# Redesigning a minibinder for a Peptoniphilus repressor protein

The target was the iron dependent repressor DNA binding domain protein from Peptoniphilus.

Target sequence: MYKLNLTKVQIEHLLFIKNKKENVTITQTARRFECSKVNSKKILDRMIVVGVLYKEENNYKLTDIGKDLADFYDKSLEKNKYLFEKLLNVGEETAEKVSIDLMTKENTELEESIDRKFNILKRINDFEGPIAGTDLSEILPQGRYKLDFIIKKADEEINNSFIEDSMAIKGFETVAYLNICKESYIELFAKTINKSQGGYLKKGIATKLFFYEKGQEIEIDSKNKTFIIPLSIIDYWSKLDELILISSLHFTIKAQVGINTHSNVTNFIFVVNLCSV

Starting minibinder: SDAEREAIRQRIAWLRYLRRALKQALRDRDDDDDDDDDDFRDSKRNLRFVIRRTERAIDRLEALLQ

Here is the predicted structure of the unmutated complex.
């Protein structure tokens, strides 16, 4: 493993030399880092001993190992700064300093996690405005993700000061899943609930979901108590911020209670938390 | 402009509605939660996080109207 325990100062010097793309002298280095020429020479000569620099006349240059390591740190710095600036609203100078501190130690789990989050958040930032329903498959890696949702009565206006509980939420398990694959979809799980009908307690279960598209009613039937909702029917994911996507979808829920069928017009609100993916 | 301010007010109203709906969902899950499994706990934690982000978004927009 060529992974060396470079100090923050050594990483900063490595990146400085890489970014200059030209020969670097002790005088240039001392000026950049506001230290004495004696101190700069000591740092640069130590980096020769480490194997990341070599000296040609009065110039310091990257070895092949030094180039590979500088490229690695440069890419890592870009990702770390992006996350600190976008997630924490930290100024560029502070984000850079903290990012370099993180890179002084090898941490594969952190590096992979940062890479995954960077790619997701950058893709979201590249969308202007709402994200089309199926475009979420281009942002998230393939996988099965826990999905939060809420169900409210469809006739509630945005300006209402009070939201009443929809009994329809009790007809579904609280855990849903978002499946990112070739044909992405949401899994909802119906559950049996007790309902009073004519003074008797009867079991009810949602069996059908209906929505309207271009004036046409589209039906989704459950199979083994599971509804499969293709992402193609979701018009847009609205960005609350860089981390949270929201979409709403009107469904008419039809439930079987004994031999009777009951309908409820509802609004499902789906919540994607990118911190959880 | 007056149009921009009205759009901000409408967005704030929508976000306040969303916050109320999320808080209701969290209360419903607290009332129905008789088990301690990780999936249910994770869902409640995620709802609390989304509520906090919604509140921040409201605060930012209200500051723009000042």
């Amino acid at each position: 493993m060529y992974k060396l325990n470079l100090t923050k100062v050594q990483i900063e010097h490595l990146l400085f030399i890489k970014n200059k793309k030209e020969n670097v002298t002790i005088t240039q280095t001392a000026r950049r880092f506001e230290c004495s020429k004696v101190n700069s020479k000591k740092i640069l000569d130590r980096m020769i001993v480490v194997g990341v620099l070599y000296k040609e006349e009065n110039n310091y240059k990257l070895t092949d190992i030094g180039k590979d390591l500088a490229d690695f740190y440069d890419k890592s710095l870009e990702k770390n700064k992006y996350l600190f600036e976008k997630l924490l609203n930290v100024g560029e100078e502070t984000a850079e300093k903290v990012s370099i501190d993180l890179m002084t130690k090898e941490n594969t789990e952190l590096e992979e996690s940062i890479d995954r989050k960077f790619n997701i958040l950058k893709r979201i930032n590249d969308f202007e405005g709402p994200i089309a329903g199926t475009d979420l498959s281009e942002i998230l890696p393939q996988g099965r993700y826990k999905l939060d949702f809420i169900i409210k009565k469809a006739d509630e206006e945005i300006n209402n000061s009070f939201i009443e509980d929809s009994m329809a939420i009790k007809g579904f398990e609280t855990v849903a899943y978002l499946n990112i694959c070739k044909e992405s979809y949401i899994e909802l799980f119906a559950k049996t609930i007790n309902k009073s009908q004519g003074g008797y307690l009867k079991k009810g279960i949602a069996t059908k979901l209906f929505f309207y598209e271009k004036g046409q009613e589209i039906e989704i039937d459950s199979k083994n108590k599971t509804f499969i909702i293709p992402l193609s029917i979701i018009d847009y994911w609205s960005k609350l911020d860089e981390l949270i996507l929201i979409s709403s979808l009107h469904f008419t829920i039809k439930a079987q209670v004994g031999i009777n069928t009951h309908s409820n017009v509802t609004n499902f609100i789906f919540v994607v938390n990118l911190c959880s993916v | 402009s007056d149009a921009e301010r009205e759009a901000i007010r409408q967005r704030i109203a929508w976000l306040r509605y969303l916050r109320r709906a999320l808080k209701q969902a969290l209360r419903d899950r607290d009332d129905d939660d008789d088990d301690d499994d990780d999936d249910f706990r994770d869902s409640k934690r995620n709802l609390r996080f989304v509520i906090r982000r919604t509140e921040r978004a409201i605060d930012r927009l209200e500051a723009l109207l000042q």

All structures and outcomes here were computed, and none was measured in an experiment.

## R20S/F49L

In the binder's first helix, R20 hydrogen-bonded to the backbone of target N160 and lay against S161 and I163. In its second helix, F49 covered target L243, I244, N273 and C275.

The replacements seemed not to matter for predicted binding, and the starting design remained the incumbent. S20 only grazed target K152, and L49 only N273, suggesting that neither original side chain was essential.

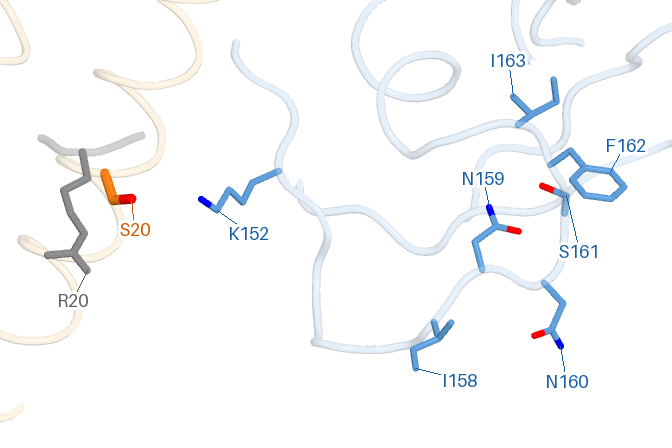
R20S near target K152, N160, S161 and I163, with the old side chain gray, the new one orange and target residues blue. In every panel, a dashed line is a polar contact in that particular model; the text counts only contacts that most of the models share.

## A13G/A21S/D39P/F49I

Binder A13 brushed target I158 and N159, and A21 brushed I150 and I163. D39 formed a salt bridge with target K146, while F49 covered the patch around I244.

This variant behaved as a severely compromised binder in the prediction and was dropped. No reliable bound arrangement emerged. Glycine and proline can destabilize helices, but no single replacement could be blamed.

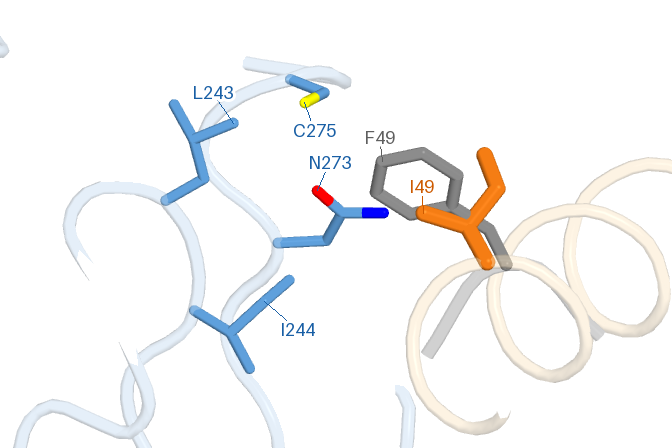
F49I with target L243, I244, N273 and C275.

## D35P/F49W

Binder D35 sat in the loop without a lasting target contact, and F49 again supplied its aromatic ring.

The call on predicted binding was neutral, so the incumbent stayed. P35 also made no lasting contact, while W49 rested against target L243, I244 and C275. This largely nonpolar patch apparently accepted a bigger ring without rewarding it.

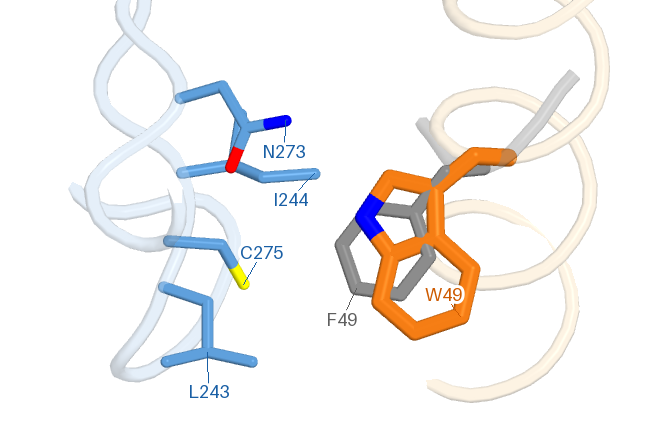
F49W with target L243, I244, N273 and C275.

## A25G

Binder A25, in the first helix, lightly touched target I150.

With A25G, the modelled interaction was reinforced, and the variant became the incumbent. Glycine still only skimmed I150, but binder Y17 gained a hydrogen bond to target N267, binder D32 paired with target K191, and binder N46 settled against target D148. Removing the methyl group may have let the helices seat differently.

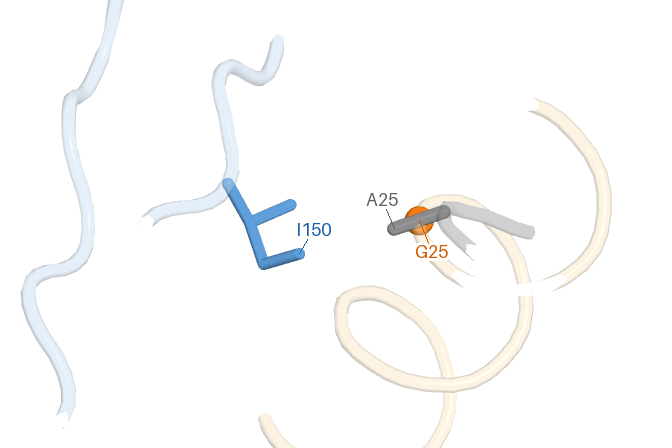
A25G beside target I150.

## Y17L/R53Q/T54M/A57I

Binder Y17 hydrogen-bonded to target N267. In the second helix, R53 formed salt bridges with target D241 and E242, while T54 and A57 grazed L240.

These replacements seemed to hurt predicted binding badly and were discarded. M54 and I57 leaned on target L240, but L17 lost steady contact and Q53 merely lay against I244. The added nonpolar contact probably could not offset the lost polar interactions.

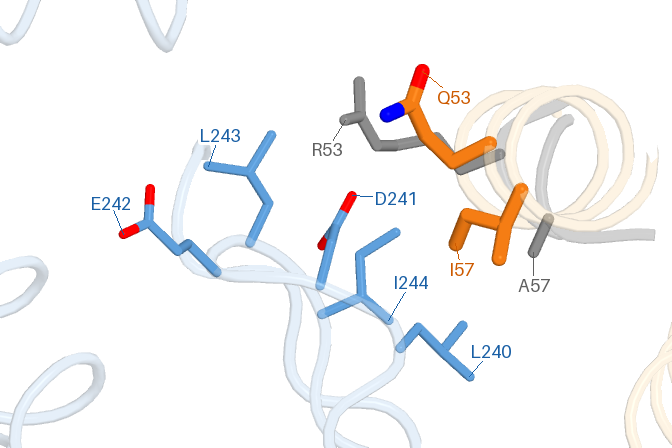
R53Q and A57I near target L240, D241, E242 and I244.

## R11E/Y17F

In the binder's first helix, R11 hydrogen-bonded to target S238 and the K239 backbone, and Y17 to N267.

The variant was predicted to be a poorer binder, leaving the incumbent in place. E11 found no stable partner, and F17 rested against target K152. Glutamate cannot donate hydrogen bonds as arginine does, and phenylalanine lacks tyrosine's hydroxyl, so either loss could have contributed.

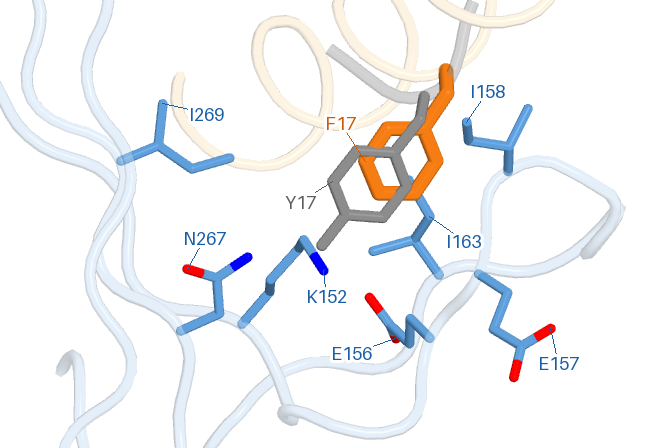
Y17F near target K152, N267 and I269.

## R29I/D39S/N46V/R60K

Binder R29 hydrogen-bonded to the backbone of target F149, and D39 paired with K146. Binder N46 hydrogen-bonded to target D148 and N273, while R60 brushed D241.

The computed verdict was strongly unfavorable, and nothing was kept. I29 and K60 had no lasting contacts, S39 skimmed target T174, and V46 touched D148 without hydrogen bonding. Removing several polar links together was the likely cost.

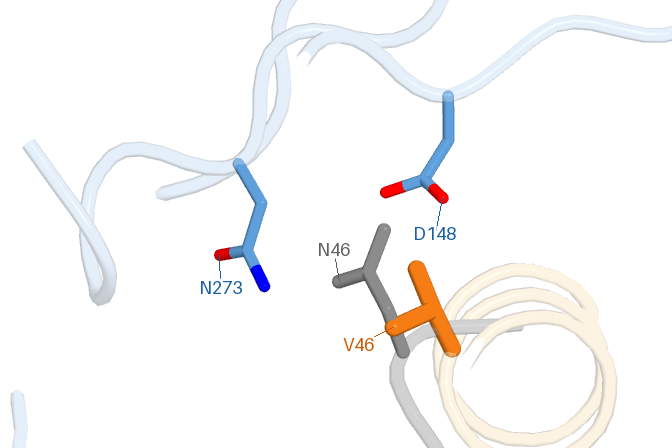
N46V with target D148 and N273.

## L18F/N46R

Binder L18, in the first helix, rested against target I246, and N46 bridged target D148 and N273.

The modelled interaction was essentially undisturbed, and the incumbent held. F18 spread across target I246, I269 and V271. R46 formed a salt bridge with target D148 but approached the similarly charged K146, and binder Y17 and S43 lost hydrogen bonds. Gains and losses may have cancelled.

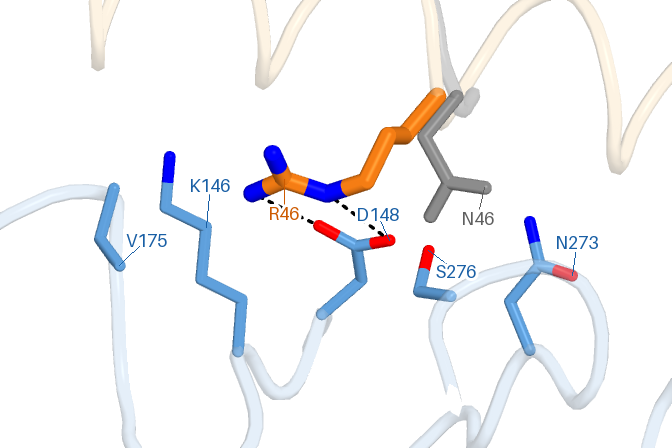
N46R near target K146, D148 and N273.

## R20F

In the incumbent, binder R20 no longer held a consistent target contact.

R20F seemed to make little difference to predicted binding and was not adopted. The ring lay against target K152, while binder D32 lost its salt bridge to target K191. Together with the earlier serine, this suggested a tolerant position.

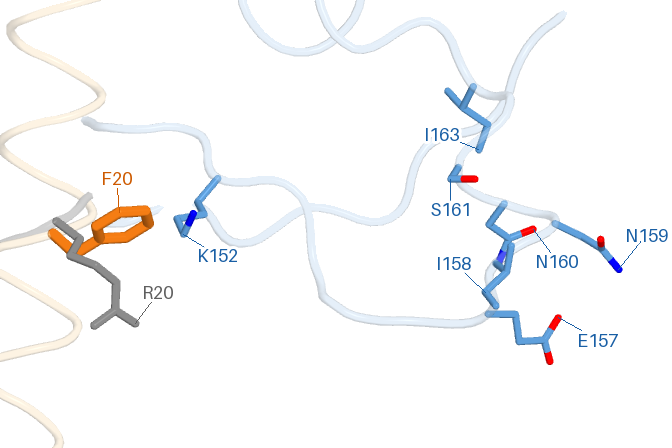
R20F near target K152, I158 and I163.

## L18V/D32R

Binder L18 touched target I246, and D32, in the binder's loop, paired with target K191.

The variant behaved as an improved binder in the model and became the incumbent. V18 kept the I246 contact. R32 hydrogen-bonded to the backbones of target I169 and F172 and lay along K170 and T174, while binder D34 took over pairing with K191. Arginine's reach toward backbone carbonyls plausibly outweighed its proximity to that lysine, although V18 may also have helped.

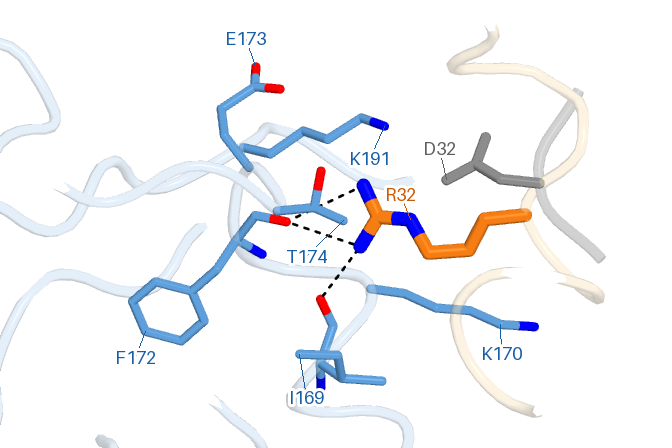
D32R near target I169, K170, F172, T174 and K191.

## R32D/F40D/R48A/R53K

Binder R32 held the backbone of target I169 and F172, F40 lay against T174, and R48 had no regular partner. Binder R53 paired with target D241 and E242 and touched L243 and I244.

The call on predicted binding was unfavorable, and the incumbent stayed. D32 paired with target K191, D40 only brushed T174, and A48 remained uninvolved. K53 kept just the D241 salt bridge, and binder F49 lost contacts too. The shorter side chains probably could not match the reach of the two interface arginines.

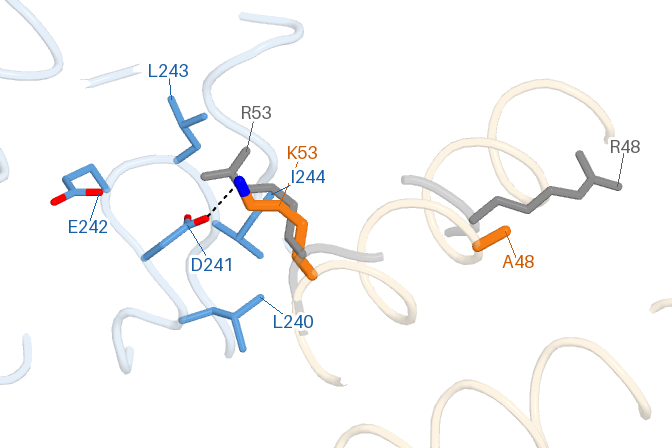
R53K and R48A, with target D241, E242, L243 and I244.

## D28Y/D39W/N46K/T54F

Binder D28 touched target I169, D39 paired with K146, N46 hydrogen-bonded to D148 and N273, and T54 rested against L240.

These replacements sharply undermined the modelled interaction and were rejected. The binder shifted on the target. Y28 lost contact, W39 lay against target V175 without the salt bridge, K46 grazed N273 and S276, and F54 touched L240 and I246. Added bulk and lost polar links may together have unseated it.

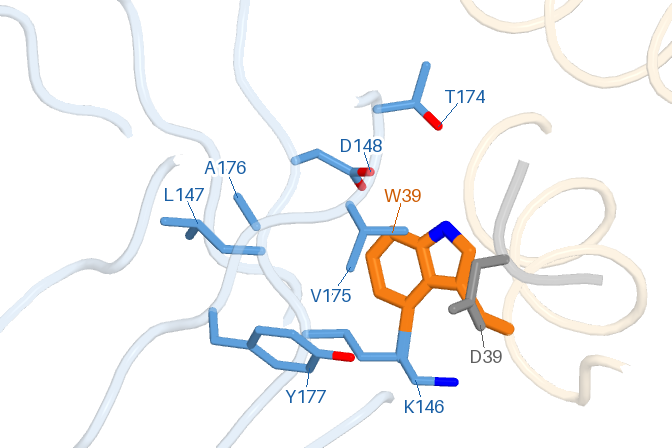
D39W near target K146, T174 and V175.

## L15I/Q24E/D39N/F40L

In the binder's first helix, L15 touched target L240 and Q24 had no steady partner. In the second, D39 paired with target K146 and F40 lay against T174.

The combination seemed to help predicted binding and became the incumbent. I15 and L40 preserved their predecessors' contacts, N39 hydrogen-bonded to target K146, and E24 gained a salt bridge with target K152. That new charge pair was a plausible contributor, though it was never tested alone.

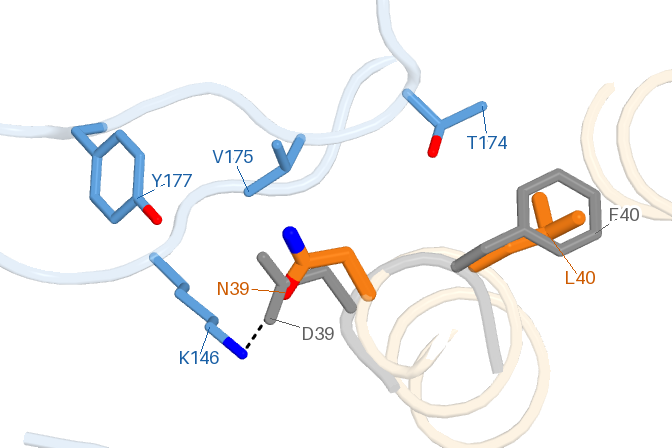
D39N and F40L near target K146, T174 and V175.

## L22E/R32I/N39K/A57K

Binder L22 skimmed target I150 and V271, and A57 skimmed L240. Binder R32 bonded to the backbone of target I169 and F172, and N39 to K146.

The variant was modelled as a weaker binder and set aside. E22 lay against target I150, I32 touched I169 and K170, K39 paired with E173, and K57 grazed L240 and D241. Binder W14 and V18 lost target I246. Missing hydrogen bonds and a charge against a nonpolar surface were both possible causes.

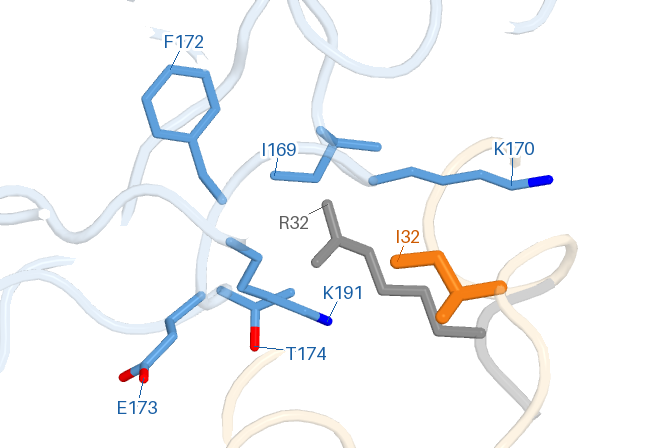
R32I near target I169, K170 and F172.

## R32D/L40F

Binder R32 again held the backbone of target I169 and F172, and L40 touched T174.

The computed effect on binding was unfavorable, so the incumbent remained. F40 kept the T174 contact, while D32 traded the backbone hydrogen bonds for a salt bridge with target K170. That trade seemed the likelier cause, though the replacements were not separated.

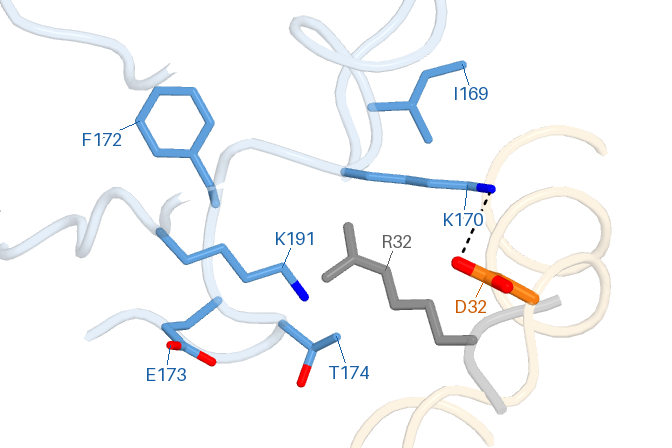
R32D near target I169, K170, F172 and K191.

## What the predictions favored

The best design carried L15I/L18V/Q24E/A25G/D32R/D39N/F40L. Its modelled interface was confident, and its predicted binding was far better than at the start.

Final sequence: SDAEREAIRQRIAWIRYVRRALKEGLRDRDDRDDDDDDNLRDSKRNLRFVIRRTERAIDRLEALLQ

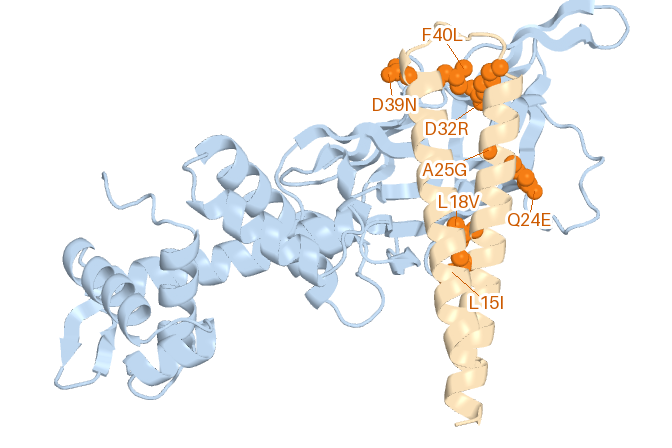
The final complex, with the target pale blue, the binder pale orange and side chains that differ from the start as orange spheres.

The predictions favored a nonpolar center, with binder W14, I15, V18 and V50 covering target L240, I244, I246 and V271. Larger side chains at binder positions 18 and 49 brought no net gain. Glycine at 25, facing target I150, was the only improvement traced to one replacement.

Around that center, they favored well-placed polar groups. Binder R11, R29 and R32 donated hydrogen bonds to the target backbone, and R53 met acidic D241 and E242. Binder Y17 reached target N267, E24 met K152, N39 met K146, and N46 bridged D148 and N273.

Judging from combined replacements, the things to avoid were giving up those arginines or the Y17 hydroxyl, adding bulk at 54 or 57, putting proline at 39, and placing side chains at 39 or 46 that abandoned their polar partners, target K146 and D148.